# Designing a nanobody against a YgiT-type zinc finger protein

The target, a YgiT-type zinc finger protein from Cytophagales, or possibly one domain of it: MSTCSSGKRSYNNDAIAVEALIEAHVQFDYGKRSGPVAVYQCDECGQFHLTSRGSMNPKLEQYLRDGTMEKLRNASRWSAKWK

The starting binder, a 126-residue nanobody: QVQLVESGGGPVEAGGSLRLSCAASGRTGSILSLAWFRQAPGKEREFLSVLSWLINAISIADSVKGRFTMSRDPAKITVYLQMNGLKPEDTAVYYCAARTKFTGIASEGPEAYNDWGQGTQVTVSS

A model of the two together, with the target as the first chain:
Amino acid sequence: MSTCSSGKRSYNNDAIAVEALIEAHVQFDYGKRSGPVAVYQCDECGQFHLTSRGSMNPKLEQYLRDGTMEKLRNASRWSAKWK
Amino acid sequence: QVQLVESGGGPVEAGGSLRLSCAASGRTGSILSLAWFRQAPGKEREFLSVLSWLINAISIADSVKGRFTMSRDPAKITVYLQMNGLKPEDTAVYYCAARTKFTGIASEGPEAYNDWGQGTQVTVSS
């Protein structure tokens, strides 16, 4: 795995990066603030990064629209409560 | 806490196939993902695949894509690793791992996982 000059966290494939994108939104509700919205493959390192620019990732958009993100956030708070 | 038990390992000839199973028990309702890793003698643990309930998707490492596939039992918390076209280089202890917490650590890293099975040995003869 080569080091990317961008300094961004790198993910080996698209699915792993999308998972990280969804988890970021589960852990923090960005609301109207700038947050990660998409995944791209870096031309320099060949690995995947998160970005706050461009069109929102379809799975993230779906989860925000259909209530799945709210369910995941609720599940996260429940798990933390029982620790 | 989740308990994980791997099975299905053993000796196999090069070119052969094996199917590994990982059965989860305990607090299985908290599982976010189940993953397969392997560790050959003198090497670090290598990510092979993960089933993520967070995104309802399976990811396979490029090094084994086309030869290994991951699947799950819809009726219980059990995942499988189907290994085809086995090579001597696949000889390793194969581990099942569970992630039960939102940690921000990528699923391809072993540090993302907080419960591990005992491992099952796969030995591929030439």

The site centers on a target helix running from Asp14 to Gln27, which mixes acidic residues (Asp14, Glu19, Glu23) with hydrophobic ones (Ala15, Ile16, Val18, Ile22, Val26). The target's Arg9 to Asn13 loop, its helical Lys59, Tyr63 and Leu72, and its tail from Trp78 to Lys83 complete the surface.

Residues are numbered sequentially along each chain, not by an antibody scheme. Each round makes substitutions in the working design, the best nanobody so far. All structures and binding effects here are computed, not measured.

Round 1. Q: The binder's Trp53, in CDR2, has no steady contact with the target. Trp53Leu: keep or toss, binding-wise? A: Keep; predicted binding improves, and this becomes the working design. The pose shifts and Leu53 packs against the target's Ala80 and Trp82. In CDR1, Gly29, Leu32 and Ser33 gain contacts with the target's Ala80, Trp78 and Glu19 respectively, while the binder's Ile55 and Phe102 lose some of theirs. The smaller side chain probably lets the target's tail settle against the nanobody.

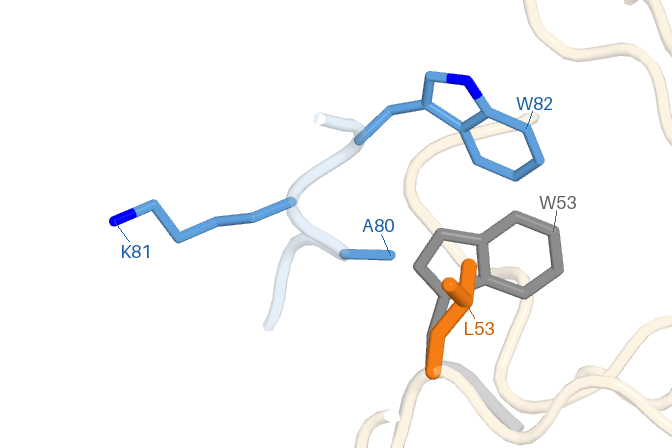
Trp53Leu, with the old side chain in gray, the new one in orange, and the target's Ala80, Lys81 and Trp82 in blue. Dashes in these pictures mark polar contacts in a single prediction; the text counts only contacts that most of the models share.

Round 2. Q: Gly104, in CDR3, hydrogen-bonds through its backbone to the target's Glu23. What does Gly104Leu do to binding? A: Nothing notable; predicted binding holds steady, so glycine stays. Leu104 keeps that bond, adds one to the target's Arg9, and rests against its Glu23 and Gln27. There seems to be room for leucine, but the added contacts bring no clear benefit.

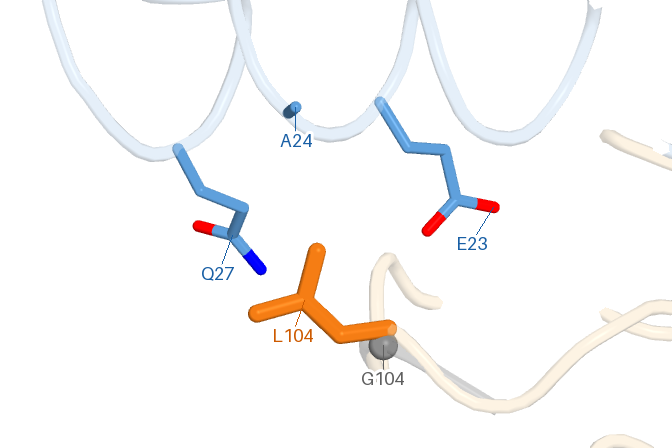
Gly104Leu beside the target's Glu23, Ala24 and Gln27.

Round 3. Q: In CDR2, Leu53 touches the target's Ala80 and Trp82, and Ile55 its Ala15, Val18 and Glu19. Do Leu53Phe and Ile55His together make the association less stable? A: Yes, it is predicted to be far less stable, and both are dropped. The variant cannot be placed reliably on the target. Phenylalanine may crowd the tail, or polar histidine may suit the largely hydrophobic patch poorly; the two effects cannot be separated.

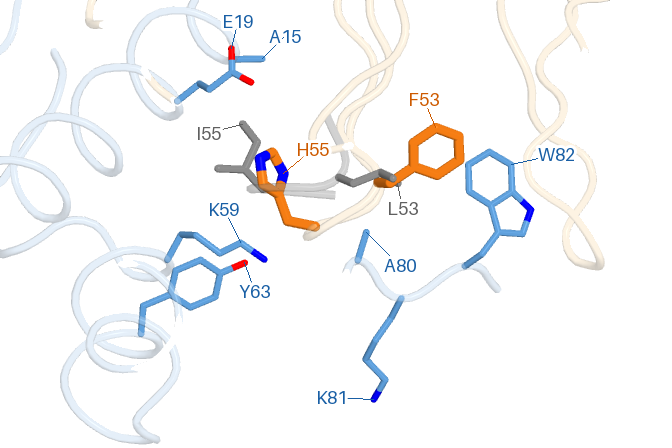
Leu53Phe and Ile55His laid onto the earlier pose, near the target's Ala15, Glu19, Ala80 and Trp82.

Round 4. Q: Ile31, in CDR1, only grazes the target's Trp78 and Ala80, and Ala57, in CDR2, just brushes its Ala15. Would Ile31Thr with Ala57Arg hurt how the binder sticks? A: No, the pair is predicted to help, and both join the working design. Thr31 lies against the target's Trp82, while Arg57 forms a salt bridge with its Asp14 and packs against Ala15. The binder's Phe47 reaches the target's Ile16, although three other binder residues let go of Trp82. The new charge pair is a plausible contributor, but either substitution could be responsible.

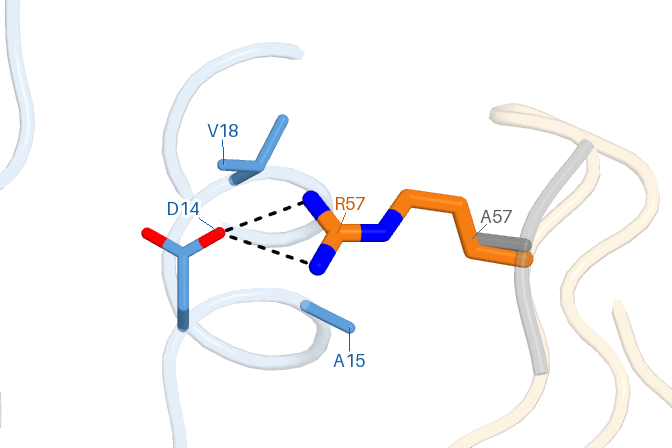
Ala57Arg beside the target's Asp14, Ala15 and Val18.

Round 5. Q: Ser59, in CDR2, hydrogen-bonds to the target's Asn13 and touches its Ile16. Phe102, in CDR3, covers the target's Glu23 and Val26 and makes a backbone hydrogen bond to Gln27. Ser59Leu with Phe102Leu: keep or toss? A: Toss; predicted binding worsens sharply. No trustworthy pose emerges. Losing the serine hydroxyl, the broad aromatic ring, or both could explain it.

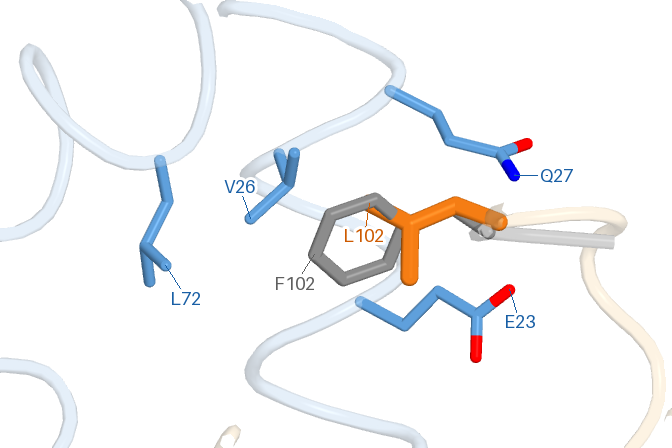
Phe102Leu among the target's Glu23, Val26, Gln27 and Leu72.

Round 6. Q: The backbone of the binder's Gly104 now hydrogen-bonds to the target's Arg9 and Glu23. What does Gly104Tyr do to binding? A: It greatly weakens predicted binding and is discarded. The binder's placement becomes uncertain. Since leucine is tolerated here, glycine is not essential; more likely the large, rigid ring cannot fit against the helix.

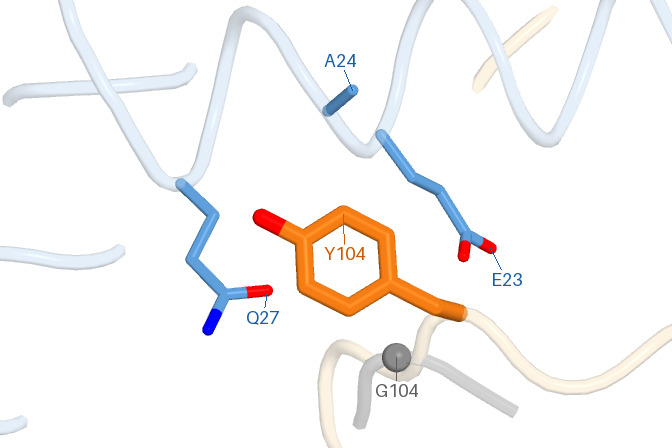
Gly104Tyr beside the target's Glu23, Ala24 and Gln27.

Round 7. Q: The binder's Phe102 lies on the target's Glu23 and Val26, and its neighbor Thr103 makes a backbone hydrogen bond to that glutamate. Do Phe102Tyr and Thr103Ser make the association less stable? A: Yes, the modelled association is much less stable, so neither stays. Tyr102 still packs against the target's Glu23 and Val26 and also lies on Gln27, but its backbone bond to Gln27 is gone. Ser103 keeps the bond to Glu23. These modest changes do not readily explain so large a loss.

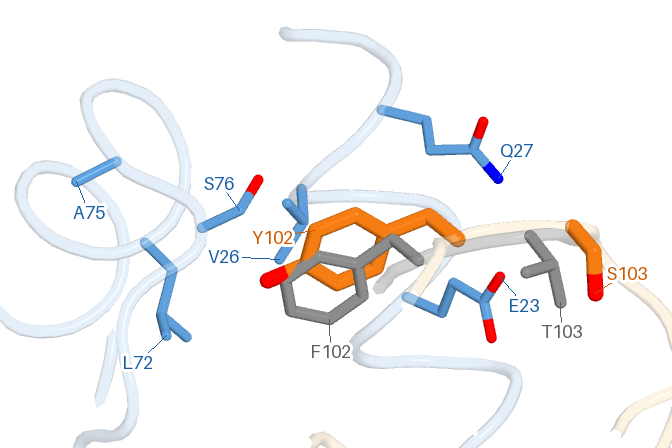
Phe102Tyr and Thr103Ser near the target's Glu23, Val26, Gln27 and Leu72.

Round 8. Q: The binder's Leu53 sits against the target's Ala80 and Trp82, and Arg57 pairs with the target's Asp14. Would Leu53Pro with Arg57Glu hurt how the binder sticks? A: Yes, the pair is predicted to hurt badly and is set aside. There is no dependable pose to inspect. Glutamate could repel Asp14, and proline could distort CDR2, but this round cannot apportion the blame.

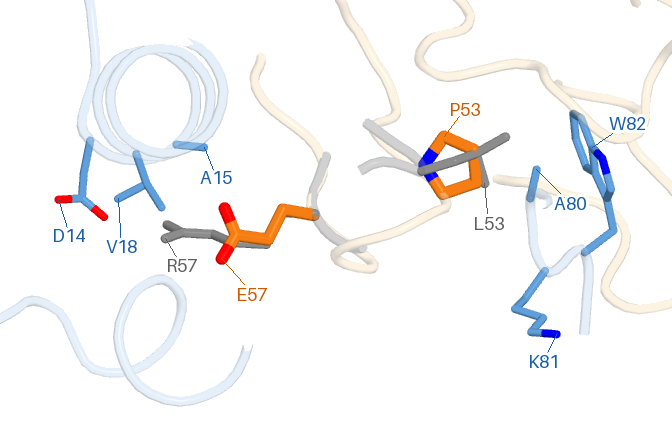
Leu53Pro and Arg57Glu laid onto the earlier pose, near the target's Asp14, Ala15, Ala80 and Trp82.

Round 9. Q: Now only the binder's Leu53, next to the target's Ala80 and Trp82, changes. Leu53Pro: keep or toss? A: Toss; computed binding is far worse, again without a reliable pose. Proline alone is enough to do the damage, probably by constraining the backbone and removing leucine's packing. The previous round therefore says little about glutamate at binder position 57.

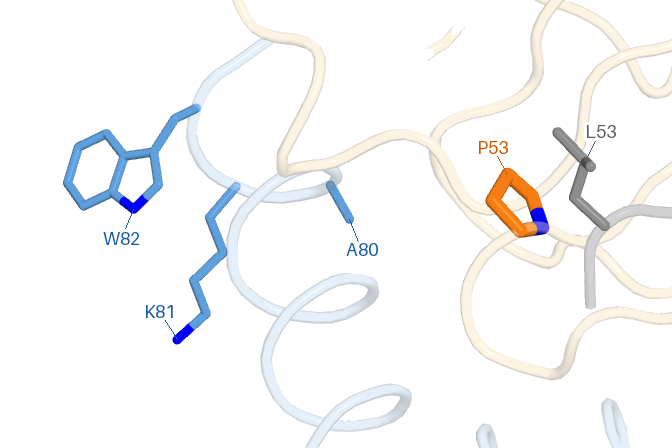
Leu53Pro beside the target's Ala80, Lys81 and Trp82.

Round 10. Q: The binder's Phe102 packs against the target's Glu23 and Val26, with a backbone bond to Gln27. What does Phe102His do to binding? A: It weakens predicted binding severely, so phenylalanine stays. His102 retains those contacts, adds a hydrogen bond to the target's Glu23 and leans on its Gln27, so the contacts alone do not explain the loss. This spot may prefer a nonpolar ring, since burying polar atoms costs them their bonds to water. That would also fit the tyrosine in round 7.

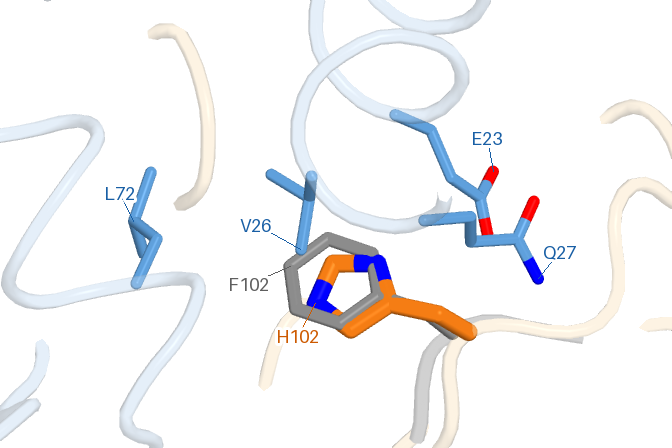
Phe102His among the target's Glu23, Val26, Gln27 and Leu72.

Round 11. Q: Glu108, in CDR3, hydrogen-bonds to the backbone and side chain of the target's Asn12 and packs against its Asn12 and Ile16. Does Glu108Thr reduce affinity? A: No, predicted affinity seems steady, and the working design is unchanged. Thr108 touches only Ile16. The binder's Leu51, Arg72 and Asp73 regain contact with the target's Trp82, while its Phe47 leaves the target's Ile16. The bonds to Asn12 appear dispensable, or else are offset by these gains.

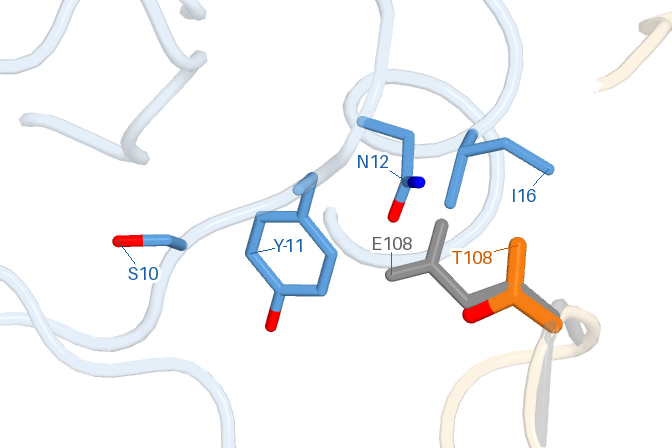
Glu108Thr beside the target's Ser10, Tyr11, Asn12 and Ile16.

Round 12. Q: Ser52, in CDR2, hydrogen-bonds to the target's Glu19. Ser52Gly: keep or toss? A: Toss; predicted binding falls steeply, and no convincing complex forms. Glycine removes the hydroxyl that partners Glu19 and makes the loop more flexible, and either effect may matter.

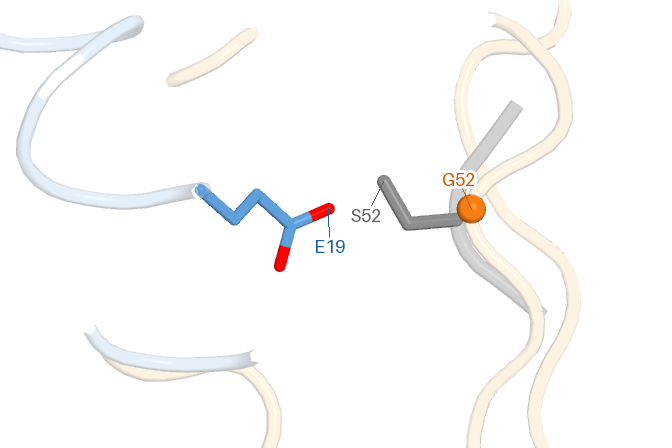
Ser52Gly laid onto the earlier pose, beside the target's Glu19.

Round 13. Q: The binder's Arg57 forms a salt bridge with the target's Asp14 and touches its Ala15. What does Arg57Trp do to binding? A: It weakens predicted binding, so arginine stays. Trp57 packs against the target's Ala15 and Val18, but the salt bridge disappears, as does the contact between the binder's Phe47 and the target's Ile16. Extra hydrophobic surface apparently does not replace the charge pair.

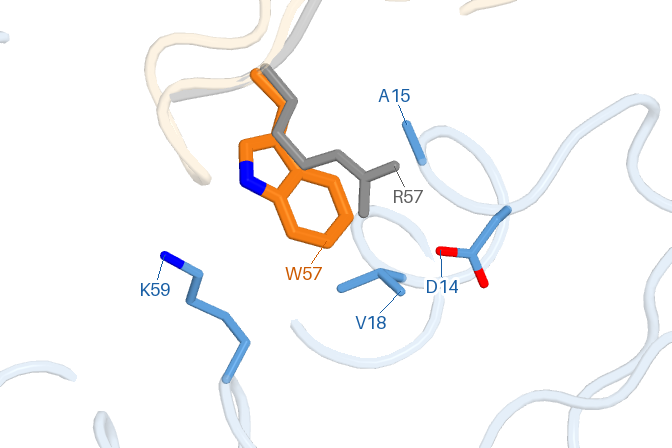
Arg57Trp near the target's Asp14, Ala15, Val18 and Lys59.

Round 14. Q: Arg99, in CDR3, forms salt bridges with the target's Glu19 and Glu23. Would Arg99Asn hurt how the binder sticks? A: Yes, it is predicted to hurt a great deal and is rejected. The variant finds no well-defined position. Short, neutral asparagine probably can neither span the two carboxylates nor balance their charge.

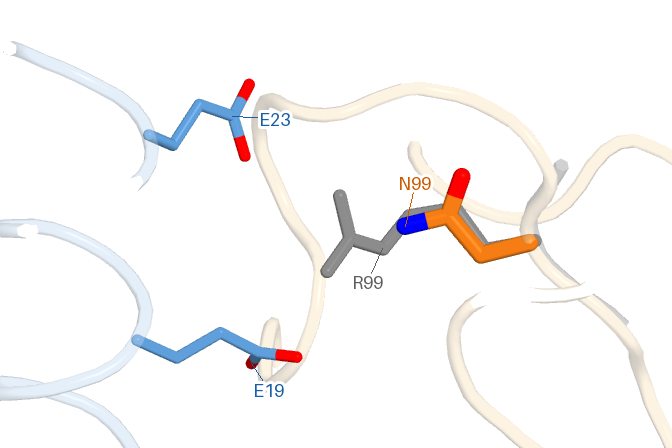
Arg99Asn laid onto the earlier pose, beside the target's Glu19 and Glu23.

Round 15. Q: The binder's Ser52 offers its hydroxyl to the target's Glu19. Does Ser52Asn reduce affinity? A: Yes, predicted affinity drops sharply, and serine stays. The pose is too uncertain to interpret. Asparagine can also donate hydrogen bonds, so its failure, alongside glycine's, suggests that this position needs a donor with serine's short reach.

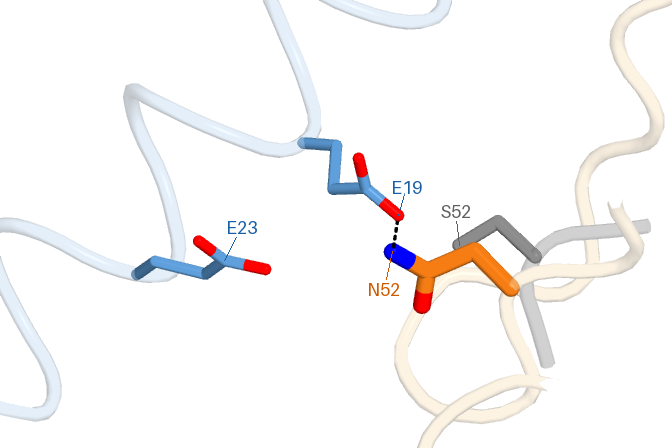
Ser52Asn beside the target's Glu19 and Glu23.

Round 16. Q: Thr28, in CDR1, makes a backbone hydrogen bond to the target's Trp82, and the binder's Leu53 touches that residue and Ala80. Thr28Met with Leu53Tyr: keep or toss? A: Toss; modelled binding is much worse. Neither new residue holds a steady contact, and the binder's Gly29, Leu32 and Leu34 also lose the target's tail. Tyrosine may displace the tail, which would fit the original tryptophan's lack of contact, though methionine could share the blame.

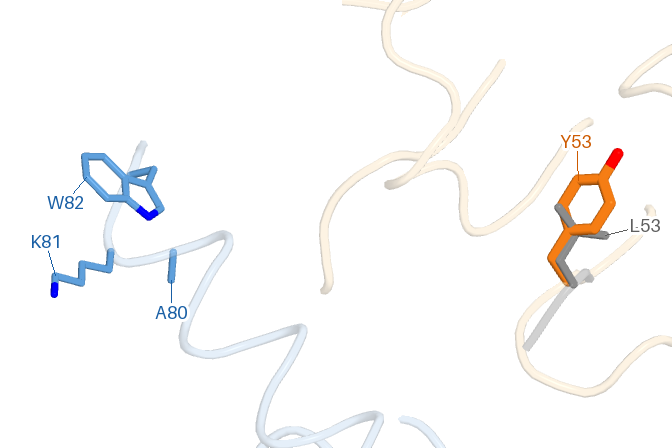
Leu53Tyr with the target's Ala80, Lys81 and Trp82.

Round 17. Q: The binder's Glu108 hydrogen-bonds to the target's Asn12 and rests on its Ile16. What does Glu108Lys do to binding? A: It weakens predicted binding drastically and is dropped. No credible pose remains. Because threonine is tolerated, losing the negative charge is an unlikely cause. A long, positive side chain may instead be repelled by the target's Arg9 or unsettle CDR3.

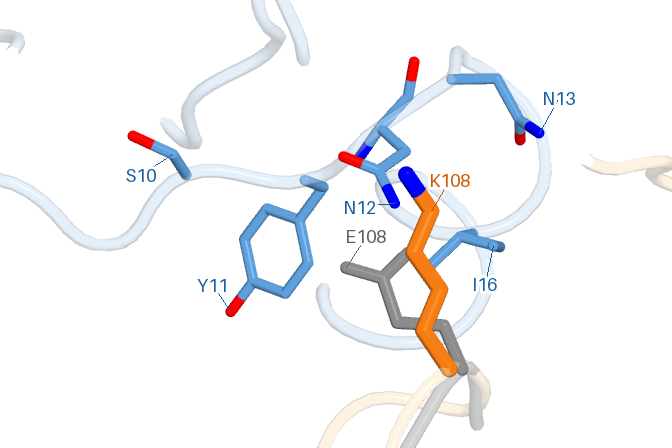
Glu108Lys laid onto the earlier pose, near the target's Tyr11, Asn12, Asn13 and Ile16.

Round 18. Q: Val50, in CDR2, makes no lasting contact with the target. Does Val50Ile make the association less stable? A: No, the predicted association becomes more stable, and the substitution is kept. Ile50 reaches the target's Ile16. The binder's Ser52 and Leu54 also gain packing against the target's Glu19, and its Thr28 against the target's Trp82. The extra carbon probably fills a small gap beside the helix.

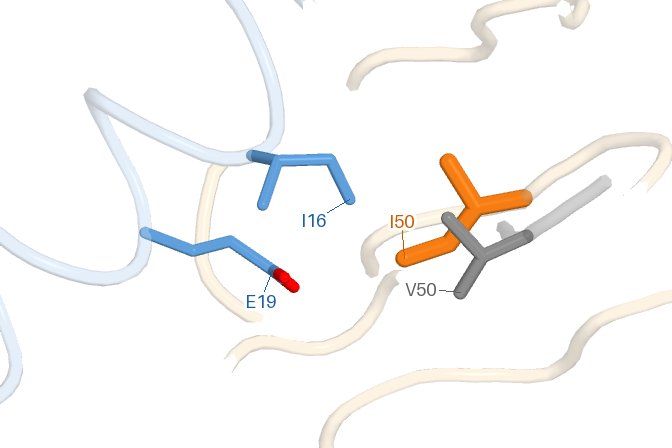
Val50Ile beside the target's Ile16 and Glu19.

The best design carries Ile31Thr, Val50Ile, Trp53Leu and Ala57Arg. It is predicted to bind far better than the starting nanobody, with a confidently modelled interface.

Its sequence: QVQLVESGGGPVEAGGSLRLSCAASGRTGSTLSLAWFRQAPGKEREFLSILSLLINRISIADSVKGRFTMSRDPAKITVYLQMNGLKPEDTAVYYCAARTKFTGIASEGPEAYNDWGQGTQVTVSS

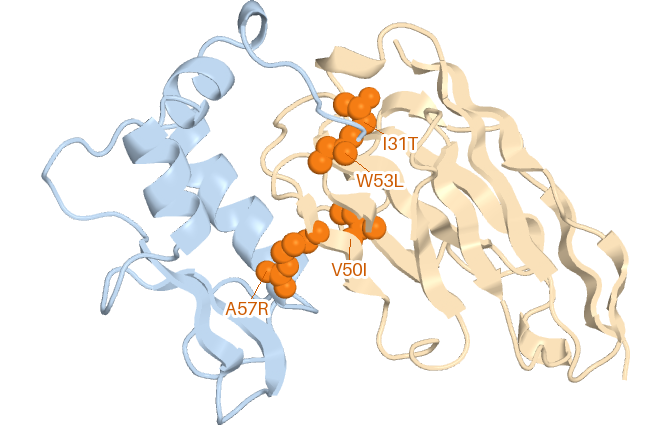
The whole final complex, with the target in pale blue, the binder in pale orange, and the side chains that differ from the start as orange spheres.

The predictions favor a binder that gives the target's acidic helix well-placed partners: Arg99 for the target's Glu19 and Glu23, the small hydroxyl of Ser52 for its Glu19, and Arg57 for its Asp14. Around these, they favor nonpolar side chains of matching size, with the binder's Ile50 on the target's Ile16 and its Phe102 across the target's Glu23, Val26 and Leu72. At binder position 53 they favor leucine, which holds the target's Ala80 and Trp82 together with CDR1.

Binder positions 104 and 108 are more forgiving, accepting leucine and threonine respectively without predicted gain. The predictions argue against tyrosine at 104, lysine at 108, proline and probably aromatic rings at 53, a polar ring at 102, and giving up the serine at 52 or the arginines at 57 and 99.